Designing an antibody Fv against a regulatory protein

The site on this regulatory protein poses a mixed chemical problem. Tryptophan, leucine and valine side chains lie among polar groups and glycine-containing loops, where much of what a partner can reach is backbone. A binder has to cover the greasy parts while making up for the hydrogen bonds that polar groups lose when water is displaced.

The target, which may be one domain of the protein: MKKNANPAATVAAWNSAYPAGTEVNYRSHRHATPKRTRTTTEAQVLGGHTAVVWLAGVSGCVALSHCEPA

The starting Fv: VH: QVHLEESGGGLVKPGGSLRLSCVASGFNFSDYILSWIRQAPGKGLEWLSYINDKGIIFSNADSMKGRFTISRDNARSSLYLQVHSLRVEDTAVYYCAREDFDEEHNSRFILHWGQGTLVTVSS VL: QSALTQPPSASGTPGQRVTISCSGSSSINDDTFIHWYQQLPGTAPKLLIYSNNKRPSGVPDRFSGSRSGTSASLAISGLRSEDEADYYCAALDHGSNATVFGTGTKVTVL

Predicted structure:
């Protein structure tokens, strides 16, 4: 639950299925209202432990765990 | 051990150019966002820019406005800052930084800093 | 460009508690998380606190962070002479999509 034991595999699976431009529902936190947006990049590993992606209209990068493909 | 070593600083005249380098070791360079921060003598910290694993840049400090270019070479575990049209006010220690991430809050922060390289812009 | 505002200085005697504020109404909202860095004289900054109140490994628990509304605070309890340093808050500025540092606070141990 804490750290992803294989974040590179998570990134590879995402990038294989979802190119940049994929629509997602994004939540900033567990109970936030979802925001419909799209990815502007492929995913990458960050910090050696987390898969992240960049979204249109969202500052900074976000964890893939906060995104659901639409 | 994580290590970031900046180089390429020195004395340069106004209008000049310089290329700063940061060589990283002790971690998988491609798994990280890298950034440059600078600090003028006796002044505070100014974040300049960051770059993702594919070399994409998402924002730059206003002070960089077309004069600085950040890049990376993952094969050499190196981060670069090309600085052009240098002005006296660009005199600063330039730090290389490796960013970390809090998944819960989607927040980036700097866990590891280099020791910095001094750029002095003077006639 | 927005800056996070900090008092320029703070001081205390050994053993005292010192607090440093960080404020910036346009930079601090529900999606803003504050980080704190210590810079000892002549050295690179070092992370003290991330995401408002989390301590990285190796940072003693006498350093703590908190957030209330549009203001954040770093507290140093049990002040020691080695805590004499400059302290900076930092956050993502959502308007510019850039990291912004606070103006900095010099802590003096008397």
């Amino acid at each position: 639950m804490k750290k992803n034991a294989n974040p590179a595999a998570t990134v590879a699976a995402w990038n294989s299925a979802y190119p940049a431009g994929t629509e997602v529902n994004y939540r900033s936190h567990r109970h936030a209202t979802p925001k419909r947006t799209r990815t502007t990049t492929e995913a990458q590993v960050l910090g050696g432990h987390t898969a992240v992606v960049w979204l249109a209209g969202v500052s900074g990068c976000v964890a893939l765990s906060h995104c659901e493909p639409a | 051990q994580v290590h970031l070593e900046e180089s390429g600083g020195g004395l340069v005249k106004p209008g000049g150019s310089l290329r700063l380098s940061c060589v990283a070791s002790g971690f998988n360079f491609s798994d990280y966002i890298l950034s440059w921060i600078r600090q003028a003598p006796g002044k505070g910290l100014e974040w300049l820019s960051y770059i993702n694993d594919k070399g994409i840049i998402f924002s730059n400090a206003d002070s960089m406005k077309g004069r600085f270019t950040i890049s990376r070479d993952n094969a050499r575990s190196s981060l670069y800052l090309q600085v052009h049209s240098l002005r006296v006010e660009d005199t600063a220690v330039y730090y290389c930084a490796r960013e970390d991430f809090d998944e819960e809050h989607n927040s980036r922060f700097i866990l590891h800093w280099g020791q910095g390289t001094l750029v002095t812009v003077s006639s | 460009q927005s800056a996070l505002t900090q008092p320029p200085s703070a001081s205390g005697t050994p053993g005292q508690r010192v607090t440093i504020s960080c404020s910036g109404s346009s930079s601090i909202n529900d999606d803003t998380f504050i980080h704190w860095y210590q810079q000892l004289p002549g050295t690179a900054p070092k992370l003290l606190i991330y995401s408002n109140n989390k301590r990285p490994s190796g940072v003693p628990d006498r350093f703590s962070g908190s957030r209330s509304g549009t203001s954040a605070s770093l507290a140093i309890s049990g002040l020691r002479s080695e805590d004499e340093a400059d302290y900076y808050c930092a956050a993502l500025d959502h308007g510019s999509n850039a990291t912004v540092f606070g103006t900095g606070t010099k802590v003096t141990v008397l």

Binder residues are marked heavy or light, and all others belong to the target. Numbering runs sequentially along each chain and follows no antibody scheme. Every structure and binding outcome here is a computed prediction, not a measurement. Each trial alters the best design so far, called the parent, and is compared with it.

1. Is the heavy R108Q variant likely to gain or lose affinity for the target? Result: it is predicted to gain, and becomes the parent. In CDR-H3, the arginine rests against target L46 and C61, whereas glutamine hydrogen-bonds to the C61 backbone. A shorter, neutral amide may suit this uncharged patch better than a positive charge does. Elsewhere, heavy I56 meets T41 and heavy Y32 loses touch with G48.

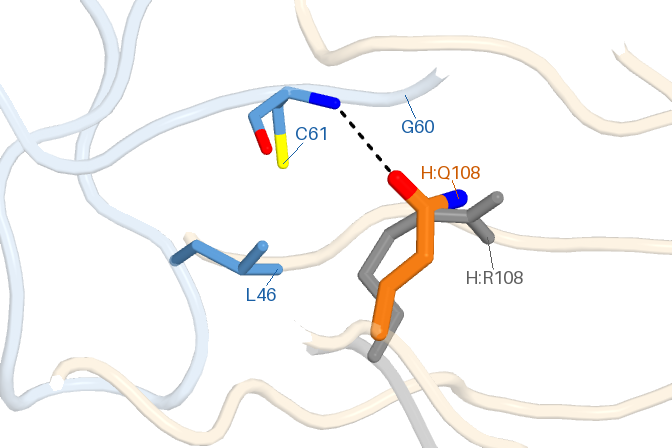
Heavy R108Q, with the old side chain in gray, the new one in orange, and target L46, G60 and C61 in blue. Throughout, dashed lines are the polar contacts of just the one model drawn; the text counts only contacts that most of the models share.

2. If heavy I33L and heavy Y50R were adopted, would they be worth keeping? Result: no, predicted binding declines. In CDR-H1, leucine touches target L46 and W54 just as isoleucine does. In CDR-H2, the tyrosine both lies against W54 and hydrogen-bonds to it, while arginine finds no lasting partner. Losing the tyrosine is the likelier cause, though the substitutions are not tested separately.

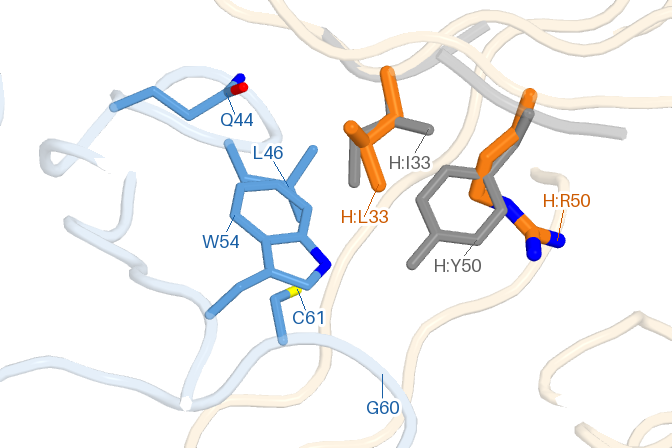
Heavy I33L and Y50R with target Q44, L46, W54, G60 and C61.

3. Does the heavy Y50G variant hold onto the target as well as the parent? Result: no, it is predicted to hold far less well. Glycine removes both the ring and the hydroxyl that engage target W54, and no reliable bound arrangement emerges. This lone substitution shows that the tyrosine matters in the model, although added backbone flexibility could contribute to the loss.

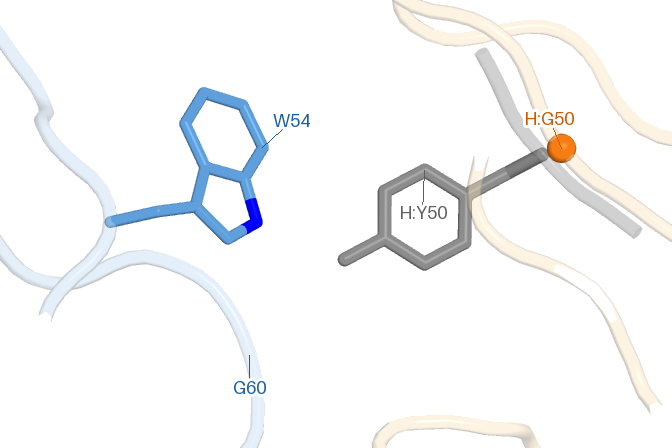
Heavy Y50G with target W54 and G60.

4. Is it worth pairing heavy N52L with light K54R? Result: probably not; binding is predicted to fall sharply. Heavy N52 in CDR-H2 sits against target W54, while light K54 in CDR-L2 makes no persistent contact. That casts more suspicion on the leucine, but the variant cannot be placed on the target with confidence, so the cause stays open.

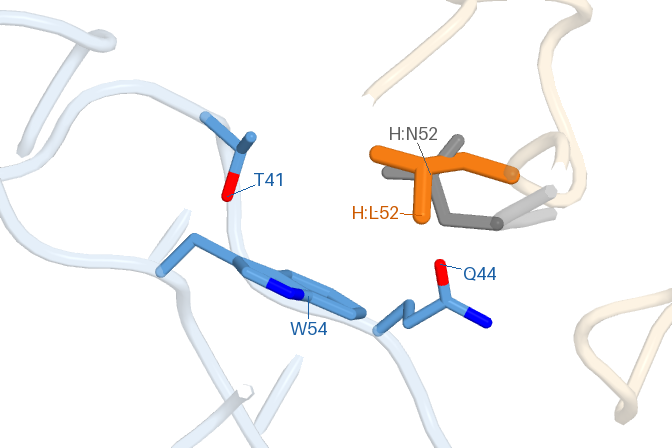
Heavy N52L with target T41, Q44 and W54.

5. Would heavy N52S tighten or loosen the grip? Result: loosen it, by prediction. Serine still touches target W54, but heavy Y50 no longer packs against that ring. Heavy D31 also leaves V45, and heavy Y32 loses its hydrogen bond to the G47 backbone. New contacts from heavy K54 to Q44 and light D31 to S28 apparently do not compensate. The smaller side chain may support its neighbors less well.

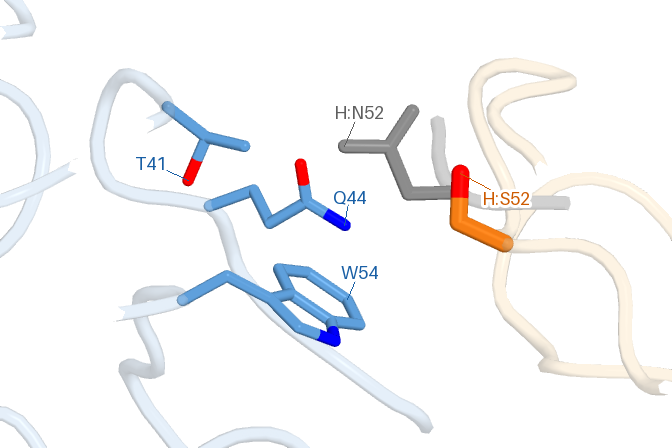
Heavy N52S with target T41, Q44 and W54.

6. Is a variant with heavy Y32K and heavy F58S likely to gain or lose affinity? Result: a large loss is predicted. In the parent, heavy Y32 of CDR-H1 lies against target G47 and bonds to its backbone, while heavy F58 of CDR-H2 covers T41 and W54. Without these rings the model finds no convincing complex. Lost aromatic surface is a plausible reason, but neither substitution can be singled out.

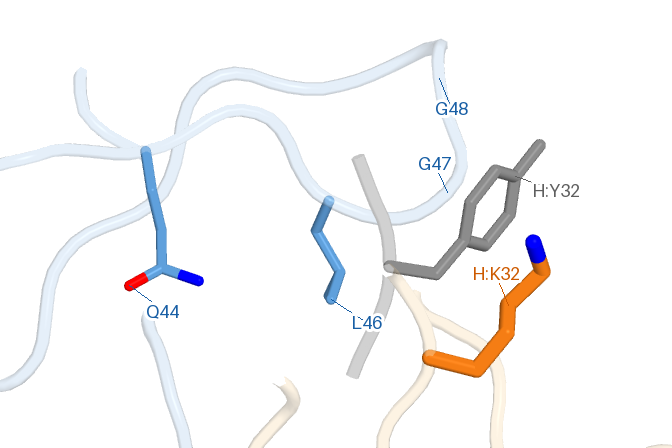
Heavy Y32K with target Q44, L46, G47 and G48.

7. Does the binder hold on as well with heavy D53H and heavy F101Y? Result: no, its computed hold is far weaker. Histidine in CDR-H2 still touches target Q44, though its side chain now supplies the hydrogen bond in place of the backbone. Tyrosine in CDR-H3 keeps the phenylalanine's seat among L46, T50, V52, C61, V62 and A63, and adds a bond to the A63 backbone. Light D93 gains a bond to S59, while heavy D31 leaves V45 and heavy Y32 loses its bond to G47. These changes do not readily explain so large a drop, although burying a hydroxyl in a mostly nonpolar pocket may be costly.

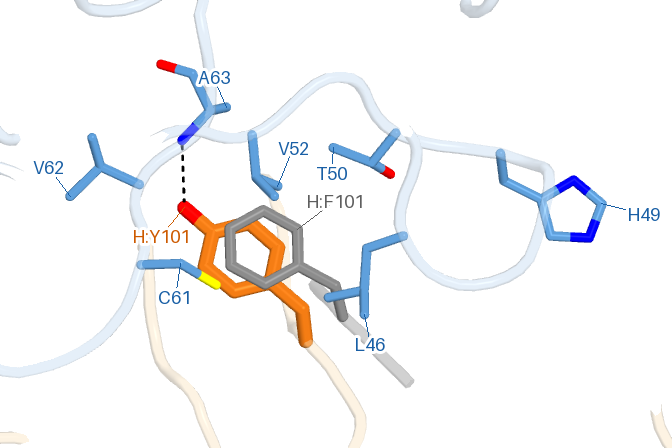
Heavy F101Y with target L46, H49, T50, V52, C61, V62 and A63.

8. Would heavy N52T and light L92V be worth keeping? Result: no, modeled binding declines steeply. The original residues touch target W54 from CDR-H2 and S59 from CDR-L3, respectively. Both replacements branch close to the backbone, which can alter a loop's preferred shape, but there is no trustworthy bound structure to show whether either does so.

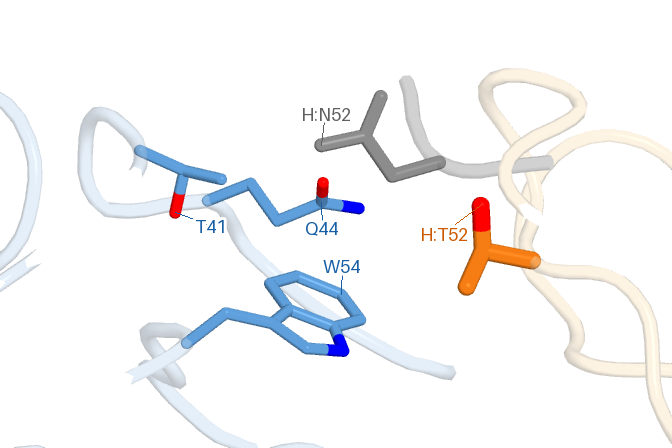
Heavy N52T with target T41, Q44 and W54.

9. Is heavy Y50M together with heavy N52F worth it? Result: probably not; a large fall in binding is expected. Both positions face target W54 in the parent. Methionine lacks the tyrosine's ring and hydroxyl, and phenylalanine needs much more room than asparagine. The variant has no dependable placement, which suggests that hydrophobic character alone is not enough beside this tryptophan.

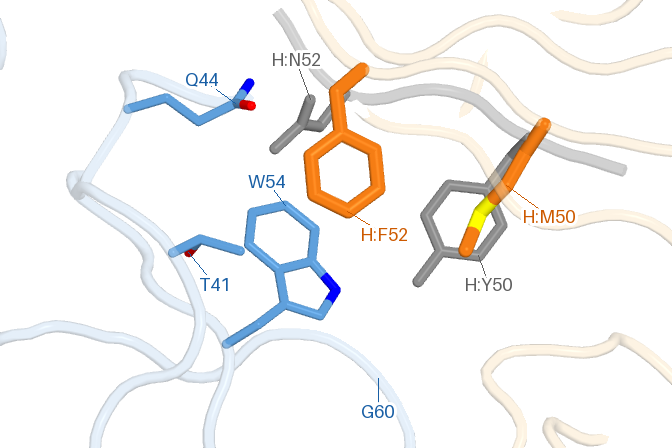
Heavy Y50M and N52F with target T41, Q44, W54 and G60.

10. Would heavy N106Q with light H94P tighten or loosen the grip? Result: tighten it, in the model, and both join the parent. In CDR-H3, glutamine keeps the hydrogen bonds to target H66 and the A63 backbone, but gives up the bond to Y26 and the contact with V62. In CDR-L3, proline only grazes S59 and loses the backbone bond that histidine makes there, while the backbones of light D93 and light N97 now bond to S59. Proline may steady the loop in a useful shape, though the credit belongs to the pair.

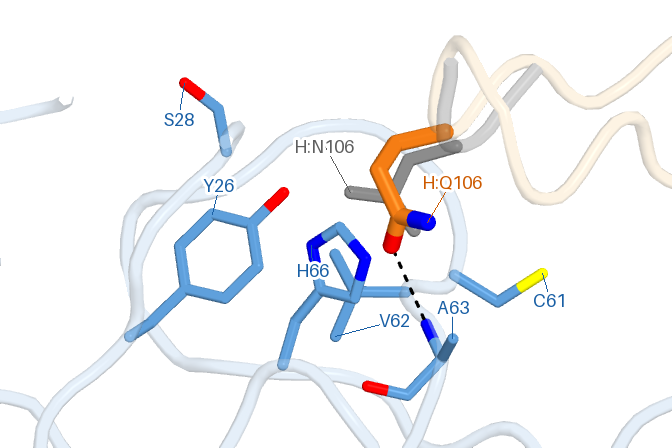
Heavy N106Q with target Y26, S28, C61, V62, A63 and H66.

11. Are heavy Y50R and light P94D likely to raise or lower affinity? Result: they are predicted to lower it. Aspartate, like proline, merely brushes target S59. Arginine again gives up the tyrosine's packing and hydrogen bond with W54. Every replacement of heavy Y50 so far accompanies a decline, which points to that position, though removing the proline may also count.

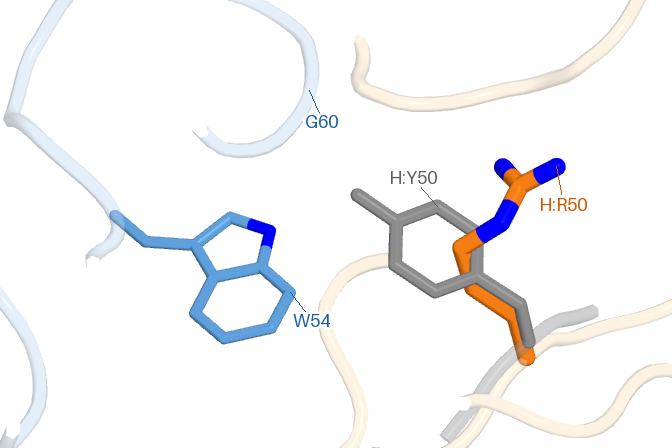
Heavy Y50R with target W54 and G60.

12. If heavy N52T and heavy D53P were adopted, would they be worth keeping? Result: yes, predicted binding improves, and both enter the parent. Threonine stays against target W54 and hydrogen-bonds to Q44, while proline exchanges the aspartate's Q44 contacts for nonpolar packing on L46. Heavy K54 gains a salt bridge to E42. Heavy D31 moves from V45 to G47 and the G48 backbone, and the bonds from heavy Y32 to G47 and heavy D100 to H49 disappear. The same threonine is part of a steep decline in trial 8, so it may need the neighboring proline to shape CDR-H2, or light L92V may be the problem there.

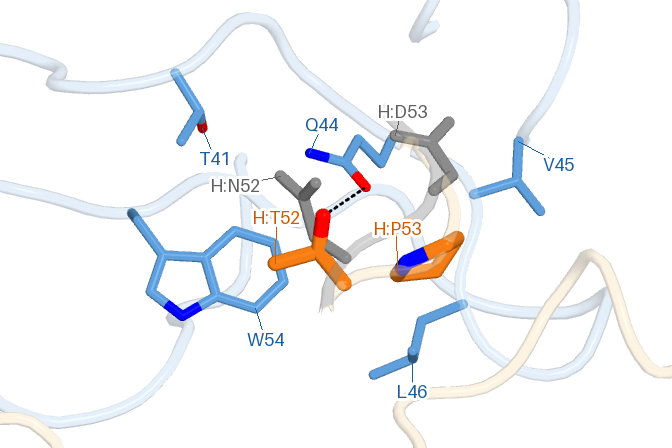
Heavy N52T and D53P with target T41, Q44, V45, L46 and W54.

13. Does a variant with heavy T52Y and light L92Y hold on as well as the parent? Result: no, it is predicted to hold much less well. Heavy Y52 reaches target W54 and C61 but loses the bond to Q44, and light Y92 leaves S59 to skim G60. The binder shifts, heavy I33 comes off W54, and heavy Y50 loses its bond to that residue. Restored bonds to G47 and H49 do not rescue it. The larger rings probably do not fit the parent's arrangement.

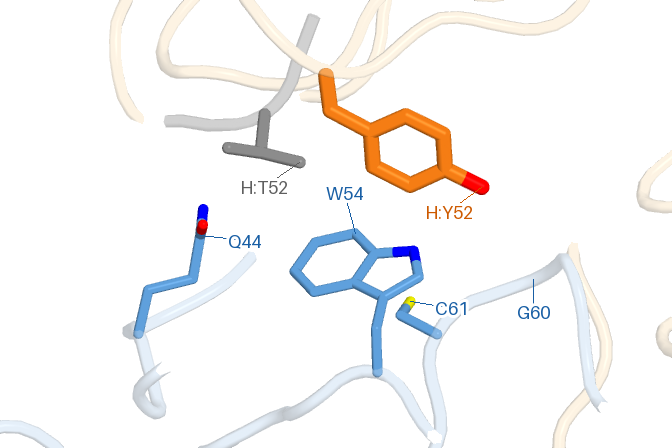
Heavy T52Y with target Q44, W54, G60 and C61.

14. Is heavy S30G worth making? Result: not for binding; little change is expected, and the parent stays. Neither serine nor glycine at this CDR-H1 position keeps in contact with the target, so there appears to be little to lose or gain.

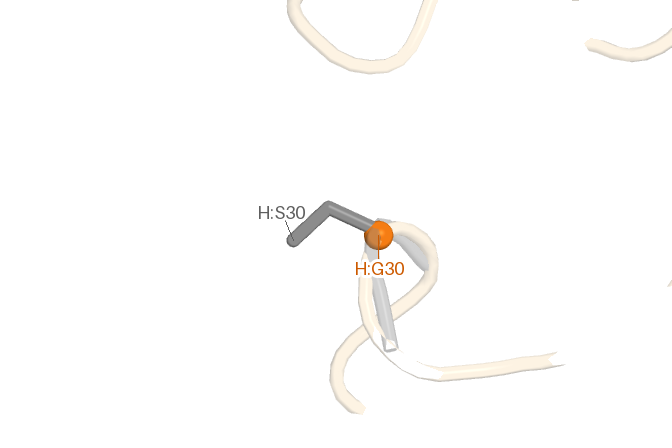
Heavy S30G, with no target residue near enough to be drawn.

15. Would heavy S30G combined with heavy I57P tighten or loosen the grip? Result: neither, by prediction, so the pair is not kept. Neither position engages the target steadily, before or after. Heavy D31 and heavy K54 lose bonds to the backbone of target G48 and A43, respectively, and heavy F58 leaves T41. These contacts seem dispensable here, and the added CDR-H2 proline is tolerated.

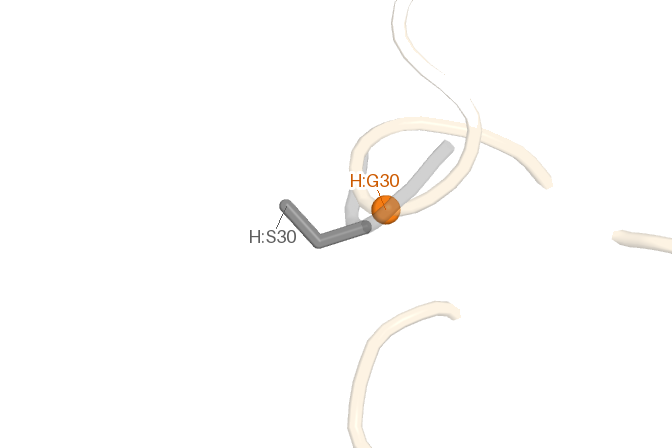
Heavy S30G, with no target residue in drawing range.

16. Is the light D93Y variant likely to gain or lose affinity? Result: likely neither; computed affinity holds, and the parent is unchanged. This CDR-L3 residue bonds to target S59 through its backbone, which tyrosine can do as well as aspartate. Light D31 gains a bond to S28, while light N97 stops packing against S59.

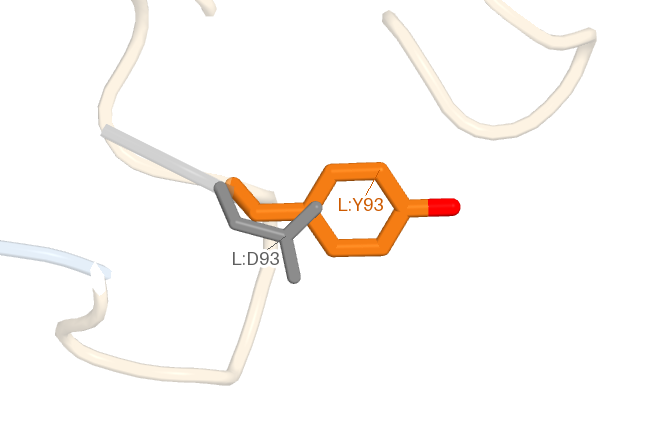
Light D93Y, with no target residue close enough to appear.

17. Would heavy D31V and heavy Y32N be worth keeping? Result: not especially; predicted binding barely changes, and they are left out. Valine keeps the backbone-to-backbone bond with target G47 and adds contact with V45, but loses the bond to G48. Asparagine only brushes L46 and G47, whereas tyrosine rests on G47. Elsewhere, heavy F101 meets A63, light S96 bonds to S59, and heavy P53 leaves L46. In this parent, the ring of heavy Y32 appears replaceable.

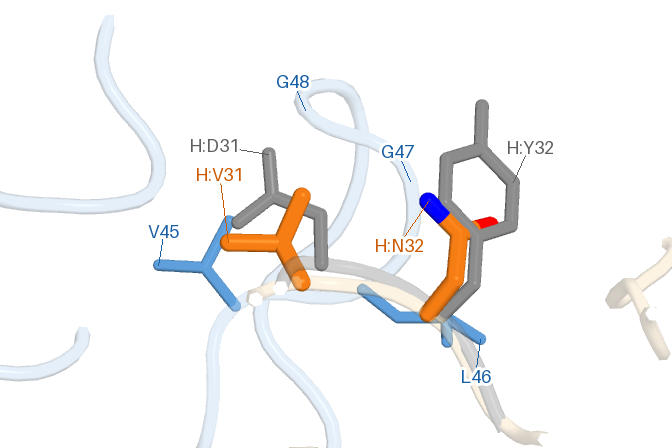
Heavy D31V and Y32N with target V45, L46, G47 and G48.

18. Does the binder still hold on as well with heavy D31S and light D93N? Result: yes, about as well in the model, and the parent stands. Serine loses the bond to target G48, and light N97 loses its packing on S59. Both substituted positions keep their backbone bonds, to G47 and S59 respectively, which probably explains why neither negative charge is missed.

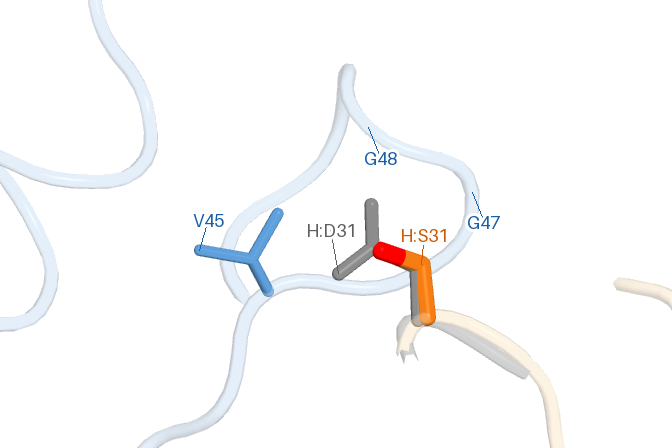
Heavy D31S with target V45, G47 and G48.

The best design is the one from trial 12, carrying heavy N52T, D53P, N106Q and R108Q with light H94P. It is predicted to bind far better than the starting Fv, and its interface is modeled with confidence.

Its sequence: VH: QVHLEESGGGLVKPGGSLRLSCVASGFNFSDYILSWIRQAPGKGLEWLSYITPKGIIFSNADSMKGRFTISRDNARSSLYLQVHSLRVEDTAVYYCAREDFDEEHQSQFILHWGQGTLVTVSS VL: QSALTQPPSASGTPGQRVTISCSGSSSINDDTFIHWYQQLPGTAPKLLIYSNNKRPSGVPDRFSGSRSGTSASLAISGLRSEDEADYYCAALDPGSNATVFGTGTKVTVL

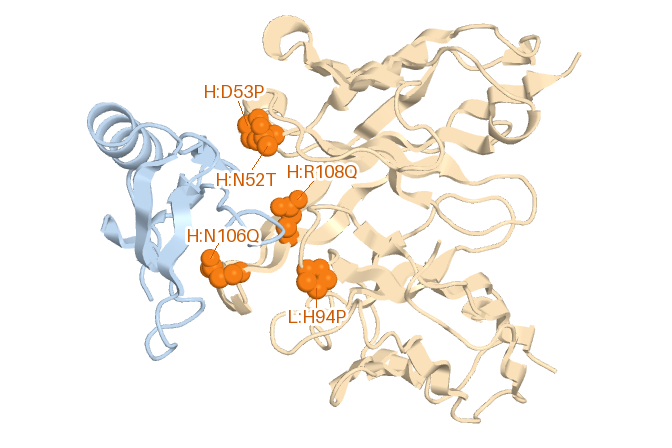
The final complex, with the target in pale blue, the binder in pale orange, and side chains that differ from the start as orange spheres.

The predictions favor a close fit around target W54 and L46. Heavy Y50 has the clearest support, offering W54 both an aromatic ring and a hydrogen bond, with nonpolar heavy I33 and F58 alongside. Heavy position 52 does best as a compact, polar threonine when paired with heavy P53, an arrangement in which heavy K54 reaches target E42. Heavy F101 covers the largely nonpolar patch formed by target L46, T50, V52, C61 and V62.

Along the target's exposed backbone, the predictions favor neutral amides: heavy Q108 at C61, heavy Q106 at A63 (introduced together with light P94), and light N97 at G60. Heavy position 31 and light position 93 bond through their own backbones and accept varied side chains. They disfavor replacing heavy Y50 or shrinking heavy position 52 to serine. On the less direct evidence of paired substitutions, they also disfavor large or greasy residues at heavy 52, changing light L92, removing the rings of heavy Y32 and F58 together, and combining heavy D53H with F101Y.